Refining a minibinder against ribosomal protein bS6

The target is small ribosomal subunit protein bS6 from Actinomycetota.

Target sequence: MRKYEVMVIIDSDVDERQVPALVEKHLETITKGGGTVDNNDLWGRRRLAYDINKKSEGIYAVLRITAEPAVVQEMDRLMGIDEAIVRTKVLRVEEPKKSKDKDKDSKESKAVKSED

Starting binder sequence: DEEEEEDEEEEEEMLETALNLIARIAEYLEAGGSRRIARRIFRSFYRYLLRRGFPRVARIFRFEFFDLLDQLEEAQ

Predicted starting complex, target first:
């Protein structure tokens, strides 16, 4: 299993009282697939960085889950066809590299992530 | 505004700033700007958010930045 962080933007026309149930419905795909829900962080109605479907607001939820990749893909697919959900973004959580300076003995490689 | 708690007000202001910066990065990239420069701007502000104690804002800022990159790729 792997750790994922998923941002979900829900249509601002959705009643905020319905949002927890909407999110929980999709999280059932995770639990039925043998995964776990580590965190469900609801941010409420926020202004979007750019308009989506002629709307300037959406309801943000950030989910942290642990599941098989195929299970996460299925949840993302179902969210993509849910008319109440405007946008999703799935990021796989990278292994925590280290606390500062303390991991040098176990692994000295520096991240080669500079792009010039 | 009517907000009484300073911590919530600071977080709200910082989120607004982060989302405004995403919009500026989007304009830059749509005008043909460098993705390398956009990533540098992203990393600089992301670290700033963490240093200031806004990890929740930083997480949303990161999602928005990578979502922006994906949308630009889809729009080709």
């Amino acid at each position: 299993m792997r750790k994922y962080e998923v941002m979900v933007i829900i249509d601002s026309d959705v009643d905020e009282r319905q949002v927890p149930a909407l999110v929980e419905k999709h999280l059932e795909t995770i639990t039925k697939g043998g995964g776990t829900v580590d965190n469900n962080d609801l941010w409420g109605r926020r202004r979007l960085a750019y308009d989506i479907n002629k709307k300037s607001e959406g309801i943000y939820a950030v989910l942290r889950i642990t599941a098989e990749p195929a299970v996460v893909q299925e949840m993302d697919r179902l969210m993509g066809i849910d008319e109440a959900i405007v946008r999703t973004k799935v990021l796989r959580v990278e292994e925590p590299k280290k606390s500062k300076d303390k991991d040098k003995d176990s692994k000295e490689s520096k991240a080669v992530k500079s792009e010039d | 505004d009517e907000e009484e708690e300073e911590d919530e007000e600071e977080e709200e202001e910082m989120l607004e700033t982060a989302l405004n910066l995403i919009a500026r990065i989007a304009e830059y990239l749509e005008a043909g700007g460098s993705r390398r420069i956009a990533r540098r701007i992203f990393r600089s502000f992301y670290r700033y958010l963490l240093r200031r104690g806004f990890p929740r804002v930083a997480r949303i800022f990161r999602f928005e930045f990578f979502d922006l990159l994906d949308q630009l790729e889809e729009a080709q």

All structures here are computed, and every effect on binding is a prediction that has not been tested in the laboratory.

Trial 1 makes the swap F66Y in helix 3 of the starting binder, and predicted binding stays about the same. The phenylalanine only grazes target K89, and so does the tyrosine, whose added hydroxyl finds no steady partner. The parent, meaning the best design so far and the basis of the next trial, remains the starting sequence.

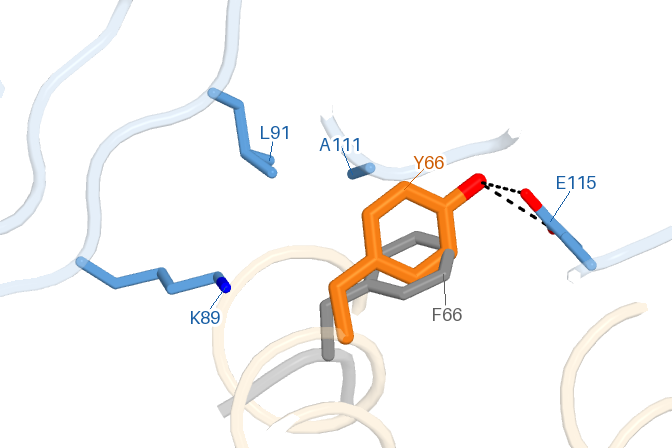
F66Y near target K89 and L91, with the old side chain in gray, the new one in orange and target residues in blue. These views use one predicted model apiece and draw its polar contacts as dashes; the text goes by what most predictions agree on, which may be fewer bonds.

Trial 2 pairs L19A in helix 1 with R56E in helix 3 and is predicted to diminish binding. In the parent, binder L19 rests on target A49, while binder R56 forms a salt bridge with target D41 and lies against target W43. The variant cannot be placed reliably, so its contacts are unknown. Alanine offers less surface, and glutamate would put a negative charge near D41. Either could be responsible, and neither is kept.

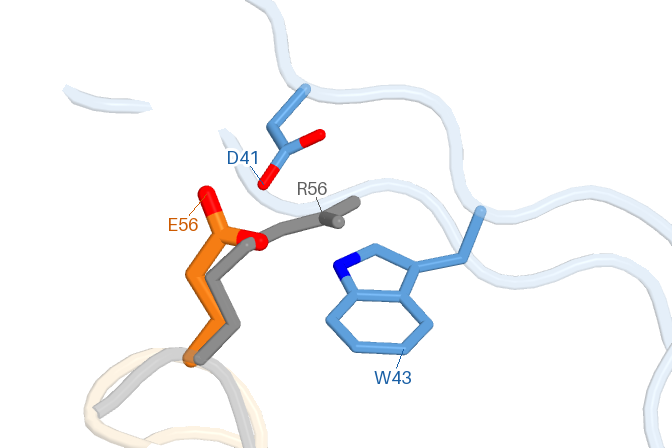
R56E beside target D41 and W43, with the variant overlaid on the parent's pose.

In trial 3, R39N in helix 2 and E74W in helix 3 make little difference to predicted binding. Binder position 39 has no lasting contact with either side chain. Binder E74 brushes target R87, and the tryptophan replacing it settles against nothing on the target. A large aromatic side chain presumably needs a surface to cover before it can help. The parent stands.

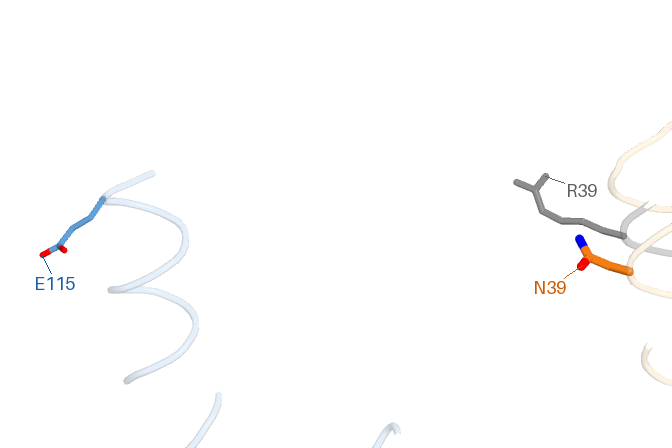
R39N, shown with target E115.

Trial 4 introduces E16A in helix 1 and F63A in helix 3, which are predicted to diminish binding. Binder E16 forms a salt bridge with target R47 in the parent, and binder F63 sits on the target's strands among E5, V6, M7, V62, K89 and L91. No dependable bound structure emerges for the variant. Shrinking the ring to a methyl group would probably leave this patch poorly filled, although the lost charge may also matter. Both swaps are dropped.

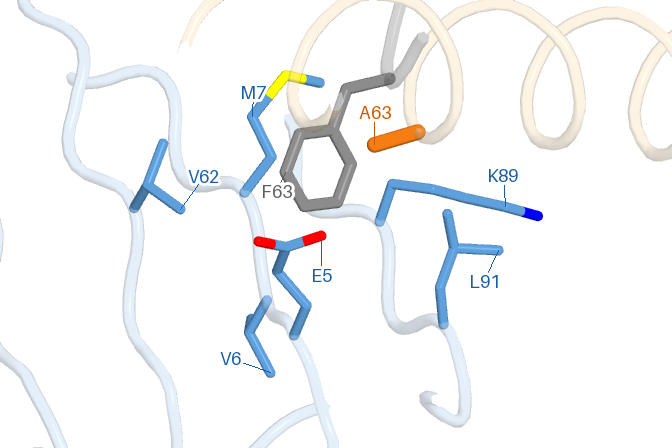
F63A among target E5, V6, M7, V62, K89 and L91.

I60T and D70Q, both in helix 3, make up trial 5 and are predicted to diminish binding. The parent's I60 nestles against target W43, Y60 and V62, and its D70 pairs with the charge of target K89. The variant's position on the target is uncertain. Threonine is smaller and more polar than isoleucine, and glutamine cannot form a salt bridge, so each has a plausible cost. The parent is retained.

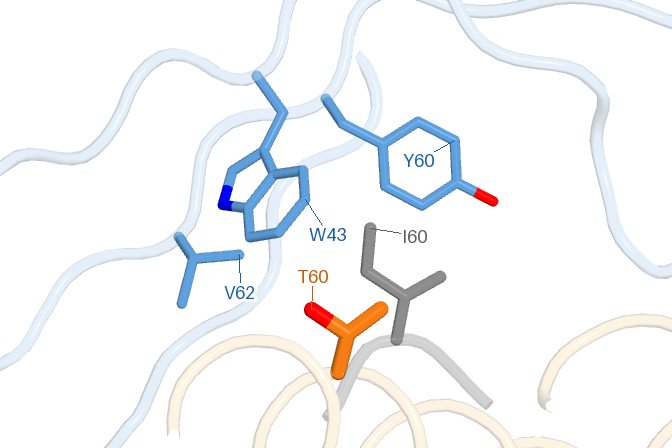
I60T with target W43, Y60 and V62.

Trial 6 combines F63L and Q71D in helix 3 and is predicted to boost binding. Leucine keeps the phenylalanine's neighbors except target V62, so the patch appears not to require an aromatic ring. Aspartate preserves the glutamine's hydrogen bond to target Y50 and adds a salt bridge with target R87. Elsewhere, binder R59 now meets target E5, and binder E64 meets target M7. The new charge pair is an appealing explanation, but the two swaps cannot be separated. Both enter the new parent.

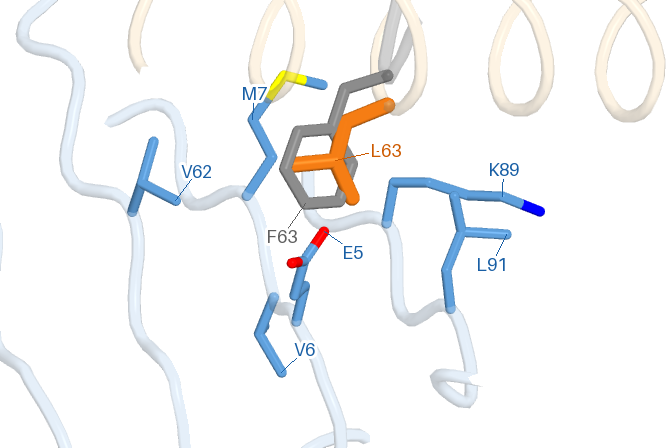
F63L surrounded by target E5, V6, M7, V62, K89 and L91.

With E12R in helix 1 and D71M in helix 3, trial 7 leaves predicted binding roughly level. Binder position 12 loses its salt bridge with target R46 and instead lays a like charge against it. Methionine at binder position 71 trades the polar bonds to target Y50 and R87 for packing against the same residues. The added packing may offset the lost charge pairs, or those pairs may contribute little. Neither swap is carried forward.

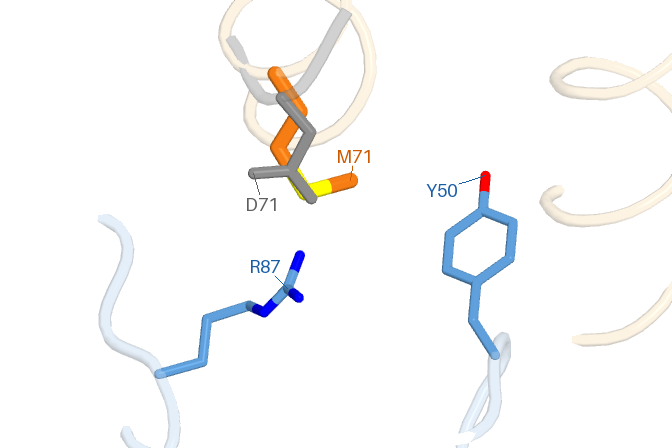
D71M next to target Y50 and R87.

Trial 8 tests E16D and D70L, a combination predicted to diminish binding sharply. Binder E16 has no steady contact in this parent, whereas binder D70 still forms its salt bridge with target K89. Losing that bridge to an uncharged leucine is the more obvious suspect. However, the variant has no trustworthy pose, and an effect of the shorter acid at position 16 cannot be excluded. The parent stays.

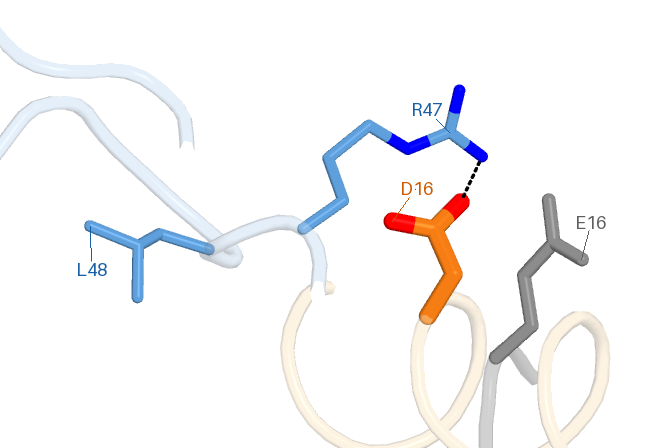
E16D near target R47 and L48.

In trial 9, the single swap R59F in helix 3 is predicted to diminish binding. Binder R59 lies along target E5, V62 and R64, forming a salt bridge with E5 despite the nearby positive charge of R64. Phenylalanine would remove both the repulsion and the bridge. With no reliable placement for the variant, one can only infer that the bridge, or arginine's flexible reach, is worth more than relief from the like charge. R59 remains.

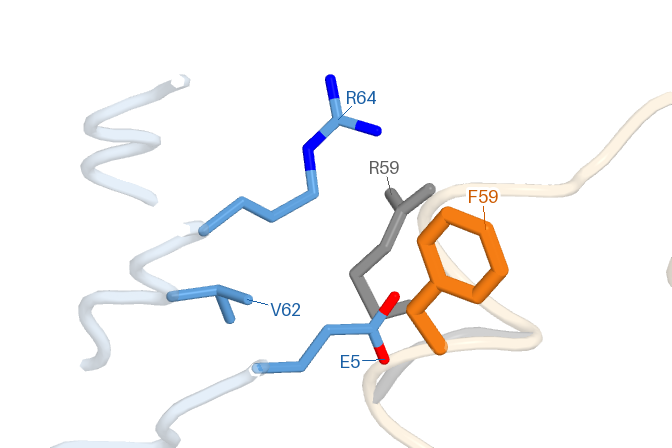
R59F with target E5, V62 and R64, the variant superimposed on the parent's pose.

Trial 10 brings A26H into helix 1 and D67S into helix 3, and together they are predicted to boost binding. Histidine reaches target Y50, where alanine has no steady contact, and binder I22 gains contact with that ring too. Serine replaces the aspartate's salt bridge to target R87 with a hydrogen bond and stays against target K89. Fuller coverage of Y50 may explain the gain, though serine could also contribute. The variant becomes the parent.

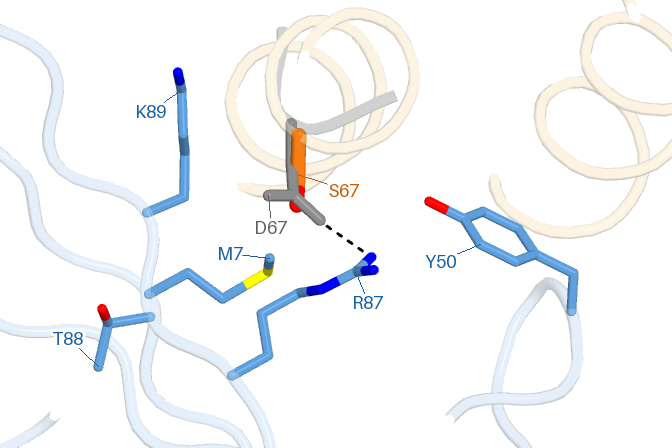
D67S with target M7, Y50, R87, T88 and K89.

R62D, in helix 3, is the only swap in trial 11 and is predicted to diminish binding greatly. Binder R62 forms a salt bridge with target E5, leans on target L91 and donates a hydrogen bond to the backbone of target R92. Aspartate retains only a glancing touch on L91. This site seems to call for length and positive charge, and a short acid supplies neither. The swap is discarded.

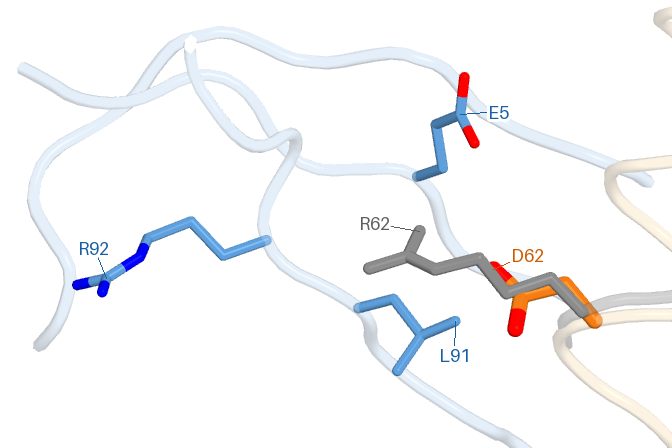
R62D beside target E5, L91 and R92.

Trial 12 changes neighboring residues with F66P and S67V, and is predicted to diminish binding by a wide margin. The parent's F66 rests on target L91, while proline meets target K89 instead. Valine touches target R87 and K89 but cannot make the serine's hydrogen bond to R87. Proline also lacks the backbone hydrogen that helps hold a helix together, so it may distort helix 3, although this pairing cannot establish that. Neither swap survives.

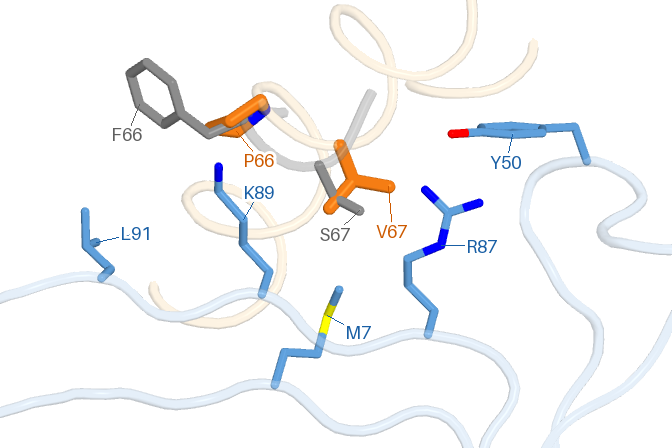
F66P and S67V with target M7, Y50, R87, K89 and L91.

Trial 13 joins L19R in helix 1 with E64M in helix 3 and is predicted to boost binding greatly. Where leucine touches only target A49, arginine stretches along target R47, L48 and A49, despite sharing the charge of R47. Methionine gives up the glutamate's contact with target M7 and its hydrogen bond to target Y60, and lies against the Y60 ring instead. Binder A23, R56 and I60 also gain packing with target A49, D41 and Y60, respectively. A closer fit across both helices may outweigh the lost bond and the like charges. Both swaps pass into the parent and share the credit.

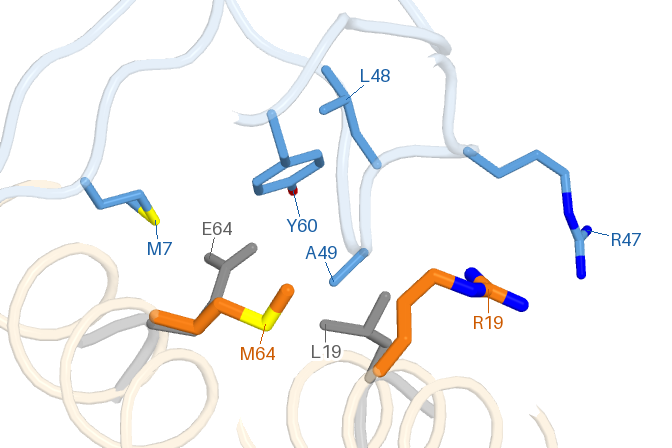
L19R and E64M with target M7, R47, L48, A49 and Y60.

In trial 14, R56H and D71E are predicted to diminish binding. Histidine stays against target W43 but loses the arginine's packing and salt bridge with target D41. Glutamate keeps the bridge to target R87 but loses the aspartate's hydrogen bond and packing with target Y50, a reminder that equal charge does not ensure equal geometry. Either loss could account for the result, and the parent is unchanged.

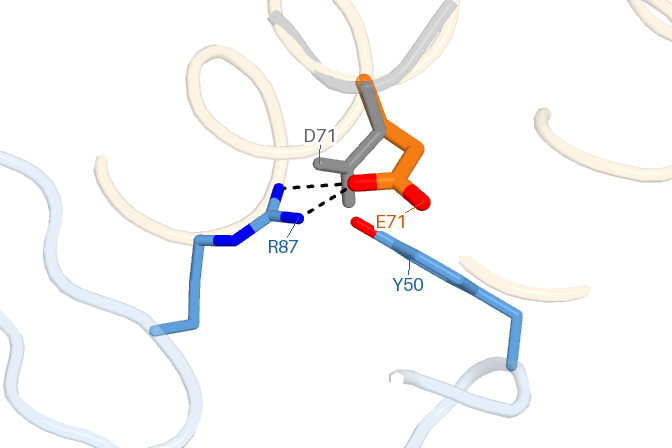
D71E alongside target Y50 and R87.

Trial 15 places Y46R in the binder's helix 2, with essentially no effect on predicted binding. Neither tyrosine nor arginine holds a steady contact with the target, so the added charge probably has little to act on. The swap is not adopted.

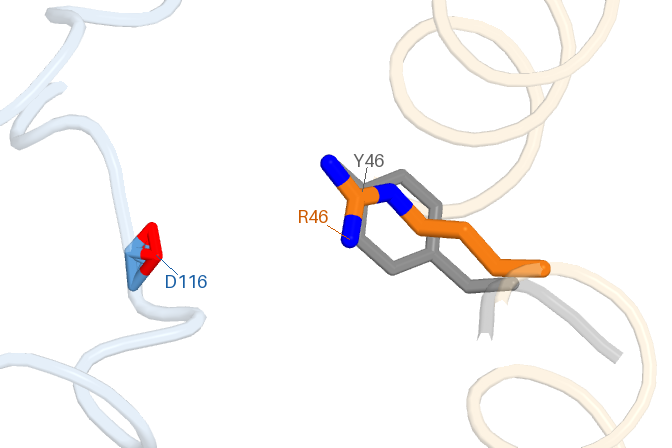
Binder swap Y46R, shown with target D116.

L15F in helix 1, the swap in trial 16, is predicted to boost binding. Leucine and phenylalanine both lie against target W43 and R46, but a broad, flat ring may cover the tryptophan and arginine side chains more fully. Binder L63 also picks up contact with target V62. Because the swap comes alone, the gain can be assigned to it, and F15 joins the parent.

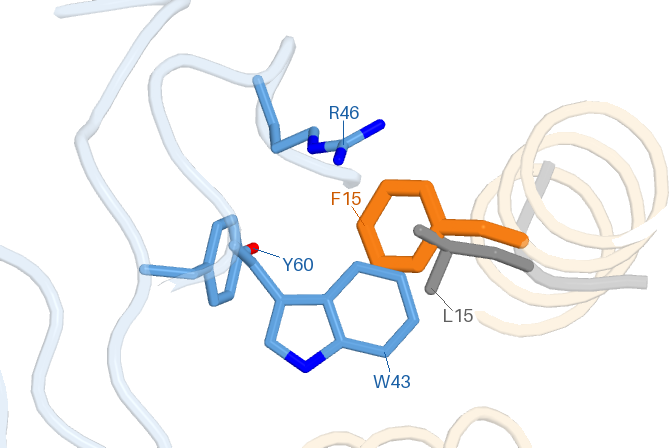
L15F with target W43, R46 and Y60.

Trial 17 makes L63T, which is predicted to diminish binding. Leucine spans target E5, V6, M7, V62, K89 and L91, whereas threonine reaches only M7 and L91. The losses spread: binder E11 leaves target W43, and binder R59 loses its bridge to target E5 and its contact with V62. Alongside the earlier phenylalanine and alanine variants, this suggests that position 63 needs a sizable nonpolar side chain. L63 is kept.

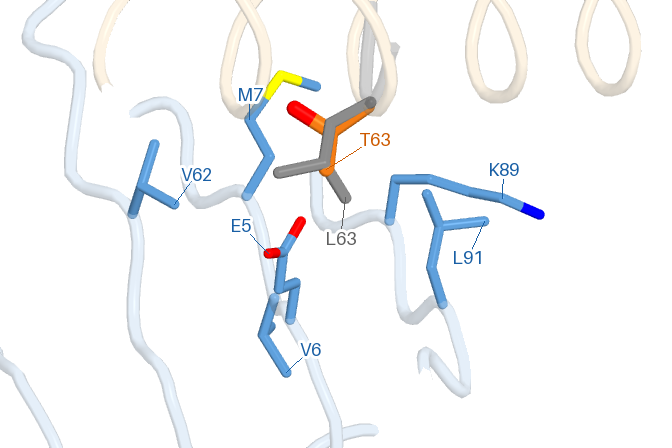
L63T amid target E5, V6, M7, V62, K89 and L91.

Trial 18 couples S44R in helix 2 with F66Y, and predicted binding holds about steady. Binder position 44 has no stable target contact before or after. Tyrosine rests on target L91 just as phenylalanine does, suggesting again that either ring serves at position 66. The parent stays as it is.

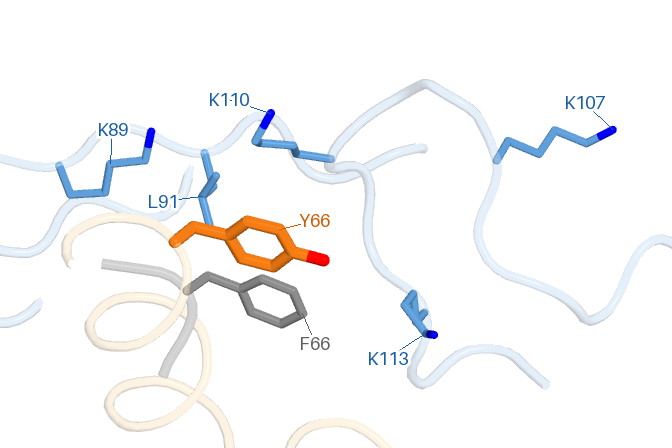
F66Y with target residues including K89 and L91.

The best design overall comes from trial 16. It carries L15F, L19R, A26H, F63L, E64M, D67S and Q71D, which together are predicted to boost binding greatly over the start, and its interface is modeled with confidence.

Final binder sequence: DEEEEEDEEEEEEMFETARNLIARIHEYLEAGGSRRIARRIFRSFYRYLLRRGFPRVARIFRLMFFSLLDDLEEAQ

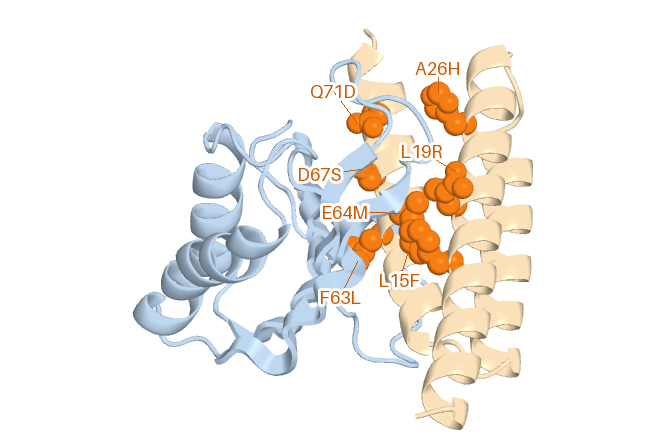
The whole final complex, with the target in pale blue, the binder in pale orange and side chains that differ from the start as orange spheres.

The predictions favor a binder that covers the target's strands with nonpolar side chains from helix 3. Binder L63 fills the patch around target M7, V62 and L91, binder I60 sits against target W43, Y60 and V62, and phenylalanine or tyrosine at position 66 rests on target L91. From helix 1, they favor an aromatic ring at position 15 against target W43 and R46. A long arginine at 19 along target R47 to A49 and a histidine at 26 against target Y50 extend the interface onto the loop. Support for those two comes from paired swaps, as it does for methionine at 64 and serine at 67.

Around this center, the favored binder matches the target's charges: its R59 and R62 pair with target E5, R56 with target D41, D70 with target K89, E12 with target R46, and D71 with target R87. Single swaps support the arginines at 59 and 62, while E12 and D71 can be replaced together with little predicted change. The predictions argue against a small polar residue at 63, an acid at 62 and phenylalanine at 59. Less directly, they discourage proline within helix 3, shrinking I60, or giving up the salt bridges at 56 and 70. The swaps tried in helix 2 offer no predicted gain, and a nearby like charge appears tolerable when the side chain also fits closely against the target.